Swap by swap: a minibinder on a bacterial Hpt domain

The target is an Hpt domain-containing protein from Paracoccus, possibly shown here as one domain of a longer chain. Hpt domains pass phosphoryl groups along bacterial signaling relays.

Target sequence: MIDWDRVAELRSDLGPEEFFPVIELFVDEVEAVALRLSRDDAARLERDLHILKGSAWNLGMRGFGDRCGEAEALAAQGAVDAIDLDALLQHYADSKAAFTRDIGRLMAGELPDHGWRDEG

The binder is a 67-residue helical minibinder.

Starting binder: MEEEYRELLEKAKEMLEELKRLKASERIIEMAEHMLEKLERSNDEKVIKAVEVFLSLLSYFLESYKN

Backbone model:
């Protein structure tokens, strides 16, 4: 669901001061795009799923990004009716809950493995 | 490094102007201004990396603002 190596890399790269505000900002942007997903315009749906795939992967929301990539492929084939948008949004909600819980632990210094050796 | 710093600085300025033209949220614009100010004050490798990562994340959303 969450790519912890990527999350730790972001913390190391952004630094402790900017990490949380930047991550919160971009999770909000992912949510805005996710909440506007619609079958009304297949080209727009494909573009929005492409945006979500890349941004979610980069933020460490790997499971949601993978689901967006699968849906993007269906949209590219013209198979928009095969895309279960409700299930996709449920996956996003689950991913956000896990991400929010675990990023709180990162701020407290409790995340599982990656990132710890960068605090040297 | 010097060439990379100048290219990044130009890219950050361009993206900030694009965000303003596309009327991105004030939160996005304020963070972009903060990151640009950090880069203008320092060419340290950590600052360069932080701004590079920020702009990379931001670039995914520029297309979303054009609609």
């Amino acid at each position: 669901m969450i790519d912890w190596d990527r999350v730790a890399e972001l913390r190391s790269d952004l630094g402790p001061e900017e990490f949380f505000p930047v991550i919160e900002l971009f999770v909000d942007e992912v949510e805005a795009v996710a909440l506007r997903l619609s079958r009304d315009d297949a080209a727009r749906l494909e573009r929005d799923l492409h945006i979500l795939k890349g941004s979610a992967w980069n933020l460490g929301m790997r499971g949601f990004g993978d689901r967006c990539g699968e849906a993007e492929a269906l949209a590219a084939q013209g198979a928009v009716d095969a895309i279960d948008l409700d299930a996709l949004l449920q996956h996003y909600a689950d991913s956000k809950a896990a991400f929010t819980r675990d990023i709180g632990r990162l701020m407290a210094g409790e995340l599982p493995d990656h990132g710890w050796r960068d605090e040297g | 490094m010097e060439e990379e710093y100048r290219e990044l600085l130009e890219k950050a300025k361009e993206m900030l102007e694009e965000l303003k033209r596309l009327k991105a949220s004030e939160r996005i614009i304020e963070m972009a201004e903060h990151m640009l100010e950090k880069l203008e004050r320092s060419n340290d490798e950590k600052v360069i990396k932080a701004v590079e990562v920020f702009l990379s994340l931001l670039s995914y959303f520029l297309e979303s603002y054009k609609n």

The site is almost entirely helical. Target residues L14, V22, L25, F26, V30, V33 and I51 supply a greasy surface, and the acids D13, E18, D28 and E29 lie among and around them. Target R36 and R47 add some positive charge. The binder covers this with its second and third helices. In the starting model, binder I28, M31, F54, L57, L58 and F61 meet the greasy surface, while binder R27 and K38 form salt bridges with target D28 and E18. The structures and the outcomes below are all computed, not measured, so experiments could disagree.

Trial 1. R27L + L57I // probably a neutral change. Both swaps were in the binder, one on helix 2 and one on helix 3. R27 had rested on target L25 and paired with target D28; L27 gave up the salt bridge and kept only a light touch on L25. I57 held the same neighbors as L57, namely target F26, N58 and L59. Leucine and isoleucine are equally greasy and similar in size, which may be why position 57 took the change quietly. The starting design remained the incumbent.

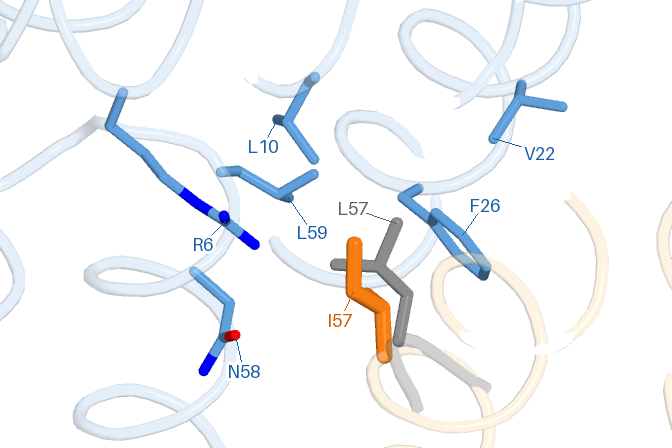
L57I on the binder, with the old side chain in gray, the new one in orange and target residues including F26, N58 and L59 in blue. Dashes in these pictures mark polar contacts in a single prediction; only those that persist from model to model count as bonds in the text.

Trial 2. The F61I and E63P variant of the binder was predicted to gain affinity, and it became the incumbent. Both positions are near the end of helix 3. F61 had reached across target F26, E29, V30, V33, I51 and S55; the smaller I61 kept only F26, E29 and V30. E63 had made slight contact with target I51, whereas P63 sat firmly against it and its backbone hydrogen-bonded to target R47. Nearby, binder S64 also settled on I51, and S25 gained a hydrogen bond to target E29. Proline's greasy ring probably suits I51 better than a charged glutamate does, but the swaps came together, so neither can claim the gain.

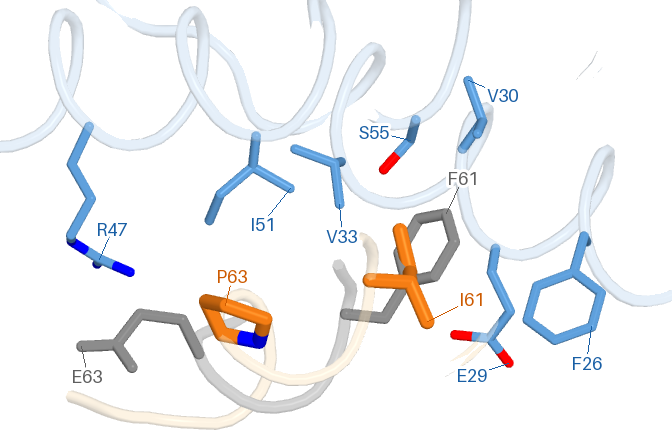
F61I and E63P on the binder, beside target residues including F26, V30, R47 and I51.

Trial 3. K49Y and L57V, both on helix 3, were modelled as leaving the binder's hold on the target much looser than the incumbent's. Y49 still lay against target D13, as K49 had, but without the lysine's positive charge. V57 kept its contact with target F26 and lost the one with N58. Losing a positive charge beside an acid and shortening a greasy side chain could each have hurt, and the pair doesn't show which mattered more. The incumbent was unchanged.

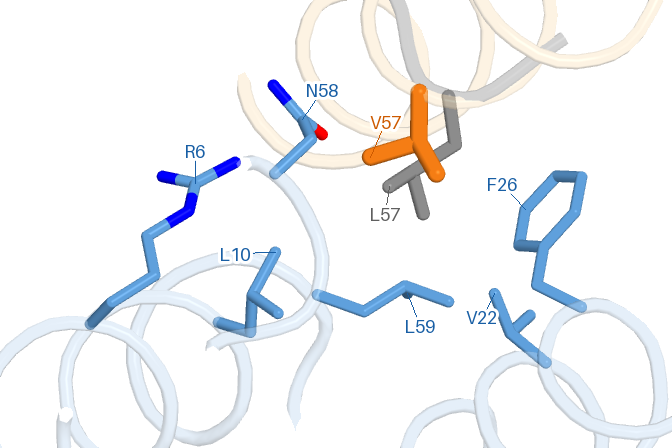
L57V on the binder, with target residues including F26, N58 and L59.

Trial 4. According to the structural model, S56E with S59G left binding to the target unaffected. Both serines are on helix 3. S56 only grazed target N58, and E56 did the same. Position 59 had no lasting contact with the target, either as serine or as glycine. With so little at stake on the target's surface, a flat result is unsurprising. The incumbent stood.

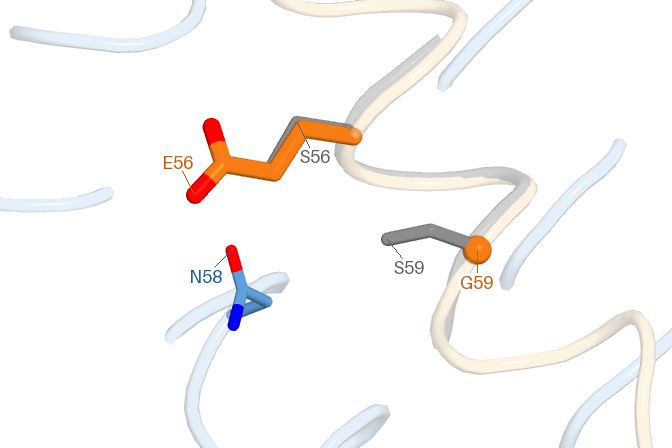
S56E on the binder, close to target N58.

Trial 5. With V53H and S56Q installed, the binder was expected to prove inferior to the incumbent, which was kept. V53, on helix 3, had nestled against target D13 and L14. H53 turned to the acids instead, touching target E9 and D13 and hydrogen-bonding to D13, but it lost L14. Q56 made only slight contacts, with target R6 and N58. A likely reason is that the polar histidine gave up greasy contact that its new hydrogen bond didn't repay, though Q56 may have contributed.

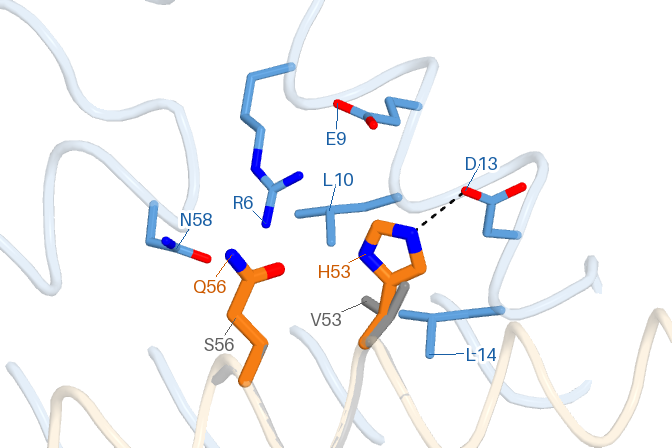
V53H and S56Q on the binder, with target residues including E9, D13, L14 and N58.

Trial 6. For binding to the target, V53T with S56E was predicted to be neutral. T53 stayed against both target D13 and L14, just as V53 had. E56 brushed target R6 and N58 without settling on either. Threonine is close to valine in size and keeps a methyl group, which probably let it hold the same spot. The incumbent carried on unaltered.

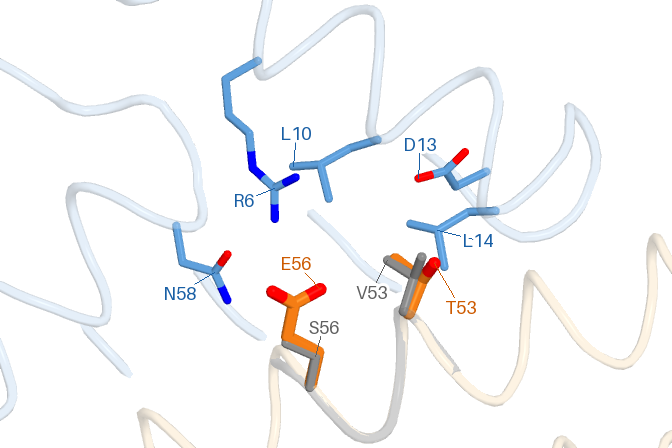
V53T and S56E on the binder, with target residues including D13, L14 and N58.

Trial 7. V53T + Y60A // probably a neutral change. T53 again held target D13 and L14. On the same helix, Y60 had spread over target G54, S55 and N58, with its backbone hydrogen-bonded to S55. A60 kept that backbone bond and its contact with S55 but lost G54 and N58. The backbone of binder A50 also gained a hydrogen bond with the backbone of D13. The bond to S55 doesn't depend on the tyrosine side chain, which may explain why losing the ring cost so little. The incumbent held its place.

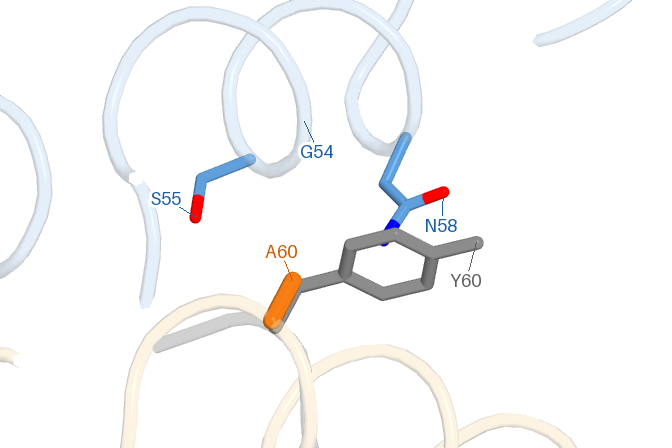
Y60A on the binder, beside target G54, S55 and N58.

Trial 8. The variant with I28D and L57Q was predicted to lose a great deal of affinity, so the incumbent stayed. I28, on helix 2, had rested on target L25 and E29, and L57, on helix 3, on target F26 and N58. With both changed, the model could no longer place the binder reliably, so there are no new contacts to read. The chemistry offers a plausible reason: D28 would put a negative charge near target E29, and Q57 would put a polar group against F26. The two effects can't be separated here.

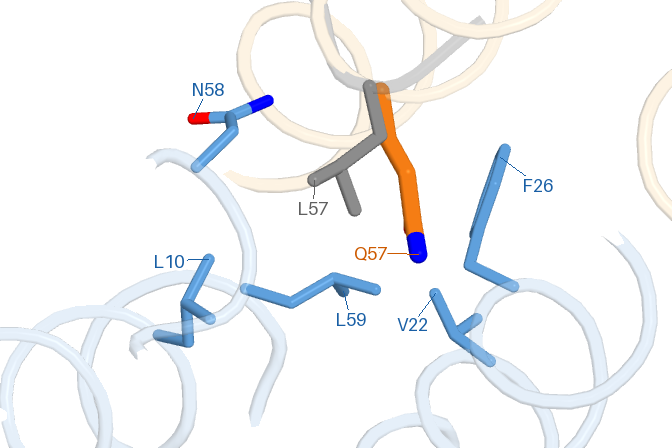
L57Q on the binder, laid onto the earlier design's pose, with target residues including F26, N58 and L59.

Trial 9. Y60A, this time alone, was modelled as leaving the hold on the target as it was. The contacts changed as they had in the earlier pair: target G54 and N58 were lost, while S55 was kept through both the side chain and the backbone hydrogen bond. The tyrosine ring therefore seems to add little to predicted binding, despite its broad contact. The incumbent did not change.

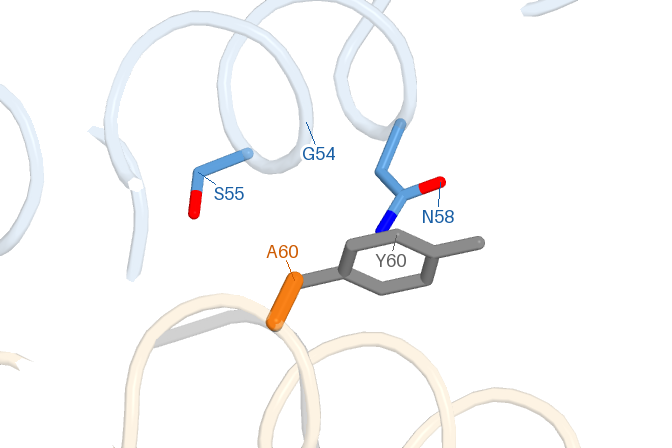
Y60A as a single swap on the binder, beside target G54, S55 and N58.

Trial 10. According to the structural model, S25P increased binding to the target, and the swap was carried forward into a new incumbent. Position 25 is in the loop before the binder's second helix. S25 had hydrogen-bonded to target E29; P25 lost that bond and made only slight contact with the same residue. The contacts therefore don't explain the gain. Proline is rigid, so a steadier loop is one possibility, but that is a guess.

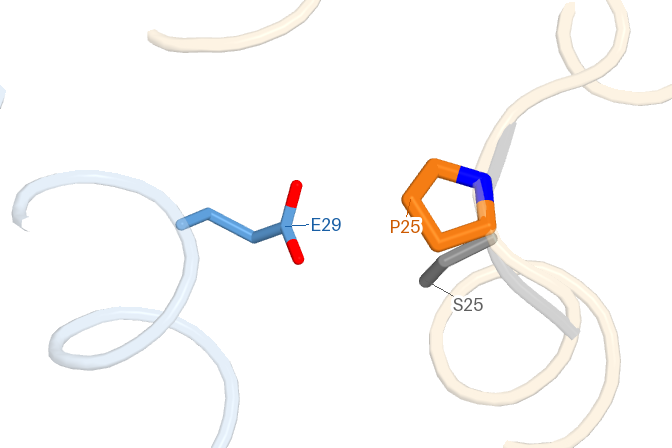
S25P on the binder, near target E29.

Trial 11. With A50M and S56E installed, the binder was expected to prove equivalent to the incumbent, which stayed. Both positions are on helix 3. A50 had touched target L14; the longer M50 kept that contact and added target E18. E56 again only skimmed N58. Part of the methionine's extra reach ended at a charged residue, where a greasy side chain may have little to gain.

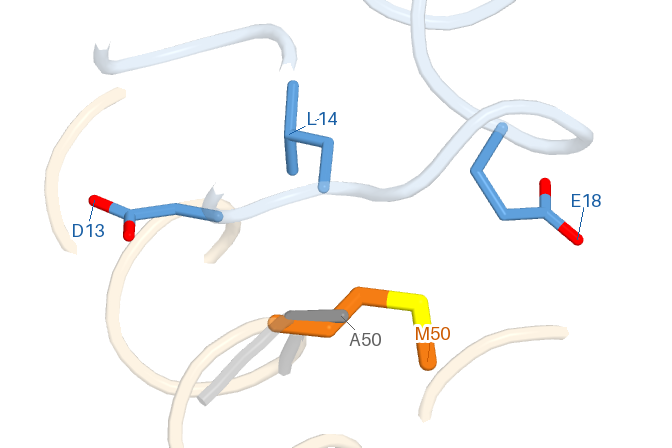
A50M on the binder, with target D13, L14 and E18.

Trial 12. For binding to the target, K46A with S56E was predicted to be neutral. K46, early in helix 3, had made only light contact with target D13, and A46 did no more. E56 lightly touched target R6 and N58. The lysine's charge was probably too loosely engaged with D13 to be missed. The incumbent was retained.

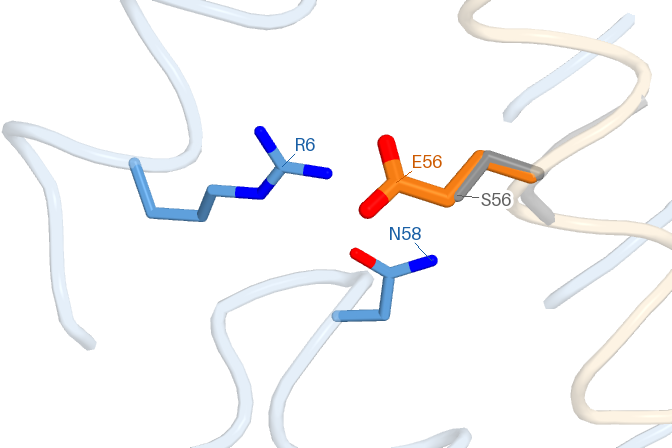
S56E on the binder, near target R6 and N58.

Trial 13. I28V + S64A // probably a neutral change. V28 stayed on target L25 and E29, as I28 had. A64, near the end of helix 3, kept its place on target I51 and its backbone hydrogen bond to R36. Elsewhere, binder K38 no longer rested on target E18. The serine's hydroxyl had no recorded role at the interface, which fits its quiet removal. The incumbent remained.

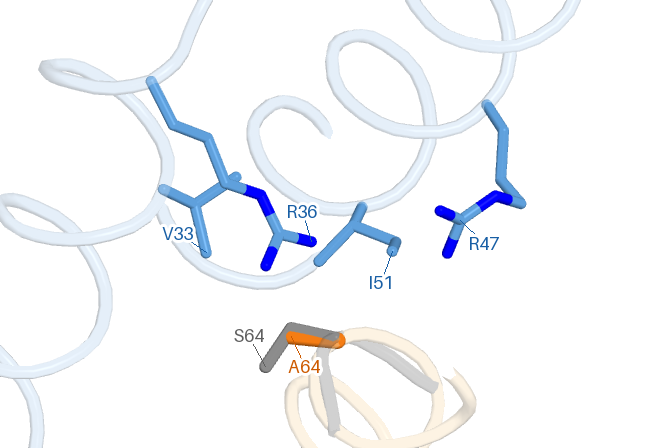
S64A on the binder, with target V33, R36, R47 and I51.

Trial 14. The L8V variant was predicted to keep its affinity. Position 8 is on the binder's first helix, with no lasting target contact before or after the swap. Binder L57 did pick up a contact with target L10, without a matching gain. The change was small, greasy for greasy, and away from the interface. The incumbent was not replaced.

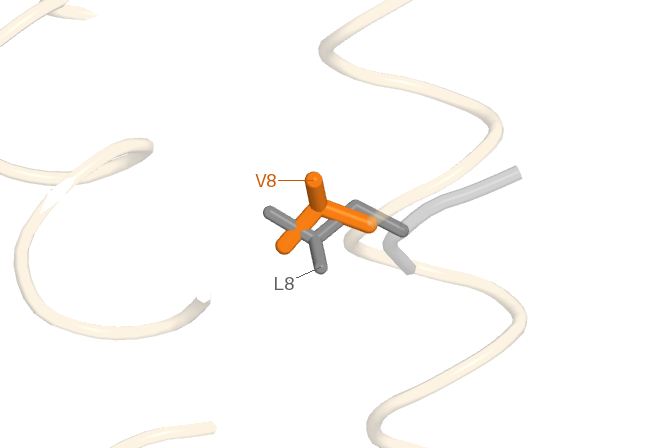
L8V on the binder's first helix, with no target residue close enough to be drawn.

Trial 15. I28V, now by itself, was modelled as leaving the binder's hold as it was. V28 sat on target L25 and E29, just like the isoleucine. Valine is only slightly smaller and equally greasy, so it probably fills the spot well enough. The incumbent stayed.

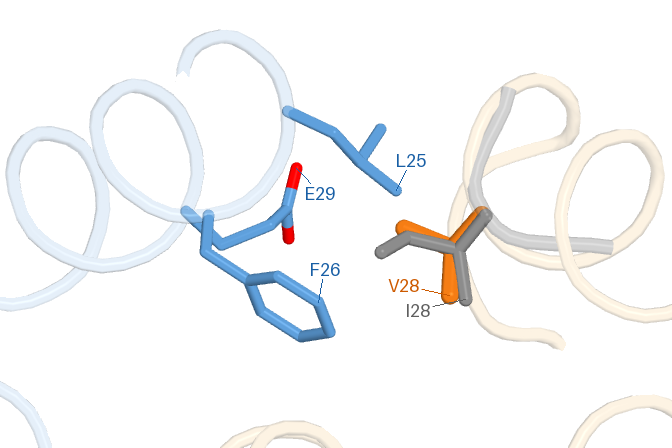
I28V on the binder, beside target L25, F26 and E29.

Trial 16. According to the structural model, K46R with Y60F left binding to the target unaffected. R46 touched target D13 as lightly as K46 had. F60 kept every contact of Y60, with target G54, S55 and N58, including the backbone hydrogen bond to S55. Tyrosine's hydroxyl therefore looks dispensable here. The incumbent was left in place.

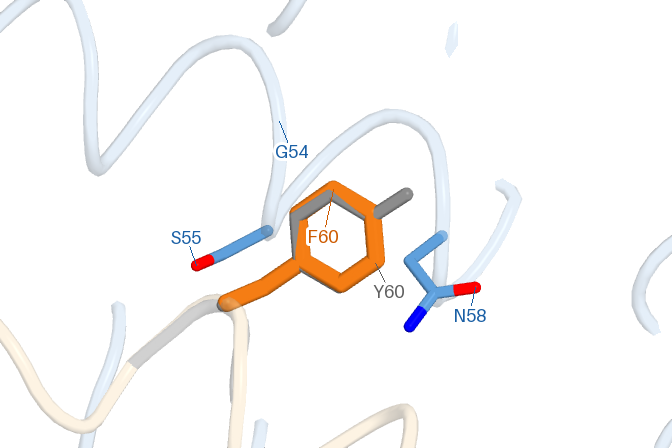
Y60F on the binder, beside target G54, S55 and N58.

The overall best is thus the design carrying F61I, E63P and S25P, predicted to bind far better than the starting binder.

Final binder: MEEEYRELLEKAKEMLEELKRLKAPERIIEMAEHMLEKLERSNDEKVIKAVEVFLSLLSYILPSYKN

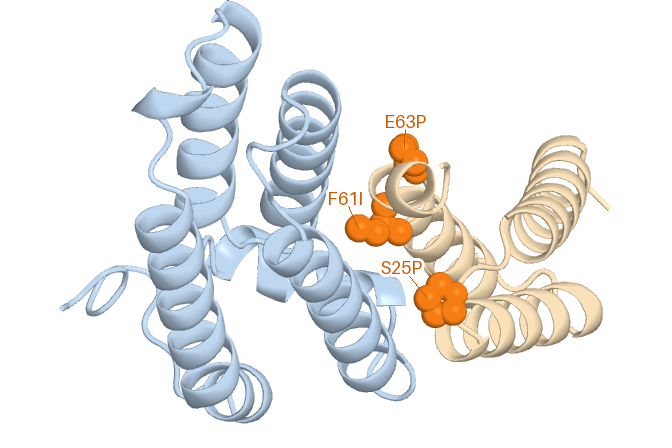
The whole final complex, with the target in pale blue, the binder in pale orange and the side chains that differ from the start as orange spheres.

What does this target want from a binder? The predictions favor a greasy core. Position 28 should be isoleucine or valine against target L25, and position 57 a full-sized greasy residue against F26. Leucine served there, and isoleucine passed in a pair. Valine and glutamine at 57 both appeared in much weaker pairs, as did aspartate at 28, so they are best avoided, though their partners share the suspicion. Position 53 suits valine or threonine beside L14, with histidine a doubtful choice.

Near the end of helix 3, isoleucine at 61 and proline at 63 worked as a pair, and proline at 25 helped by itself. Lysine at 49 is a sensible match for acidic D13, although its loss was tested only alongside another swap. Binder M31, F54 and L58 also meet the greasy surface, and K38 pairs with E18, but none of these was varied, so their importance is inferred from contacts alone.

Other positions look forgiving. Position 60 accepted alanine and phenylalanine, position 46 alanine and arginine, and position 56 glutamate. The broader lesson is that contact counts can mislead: a wide tyrosine contact proved expendable, while a proline that lost a hydrogen bond was predicted to help.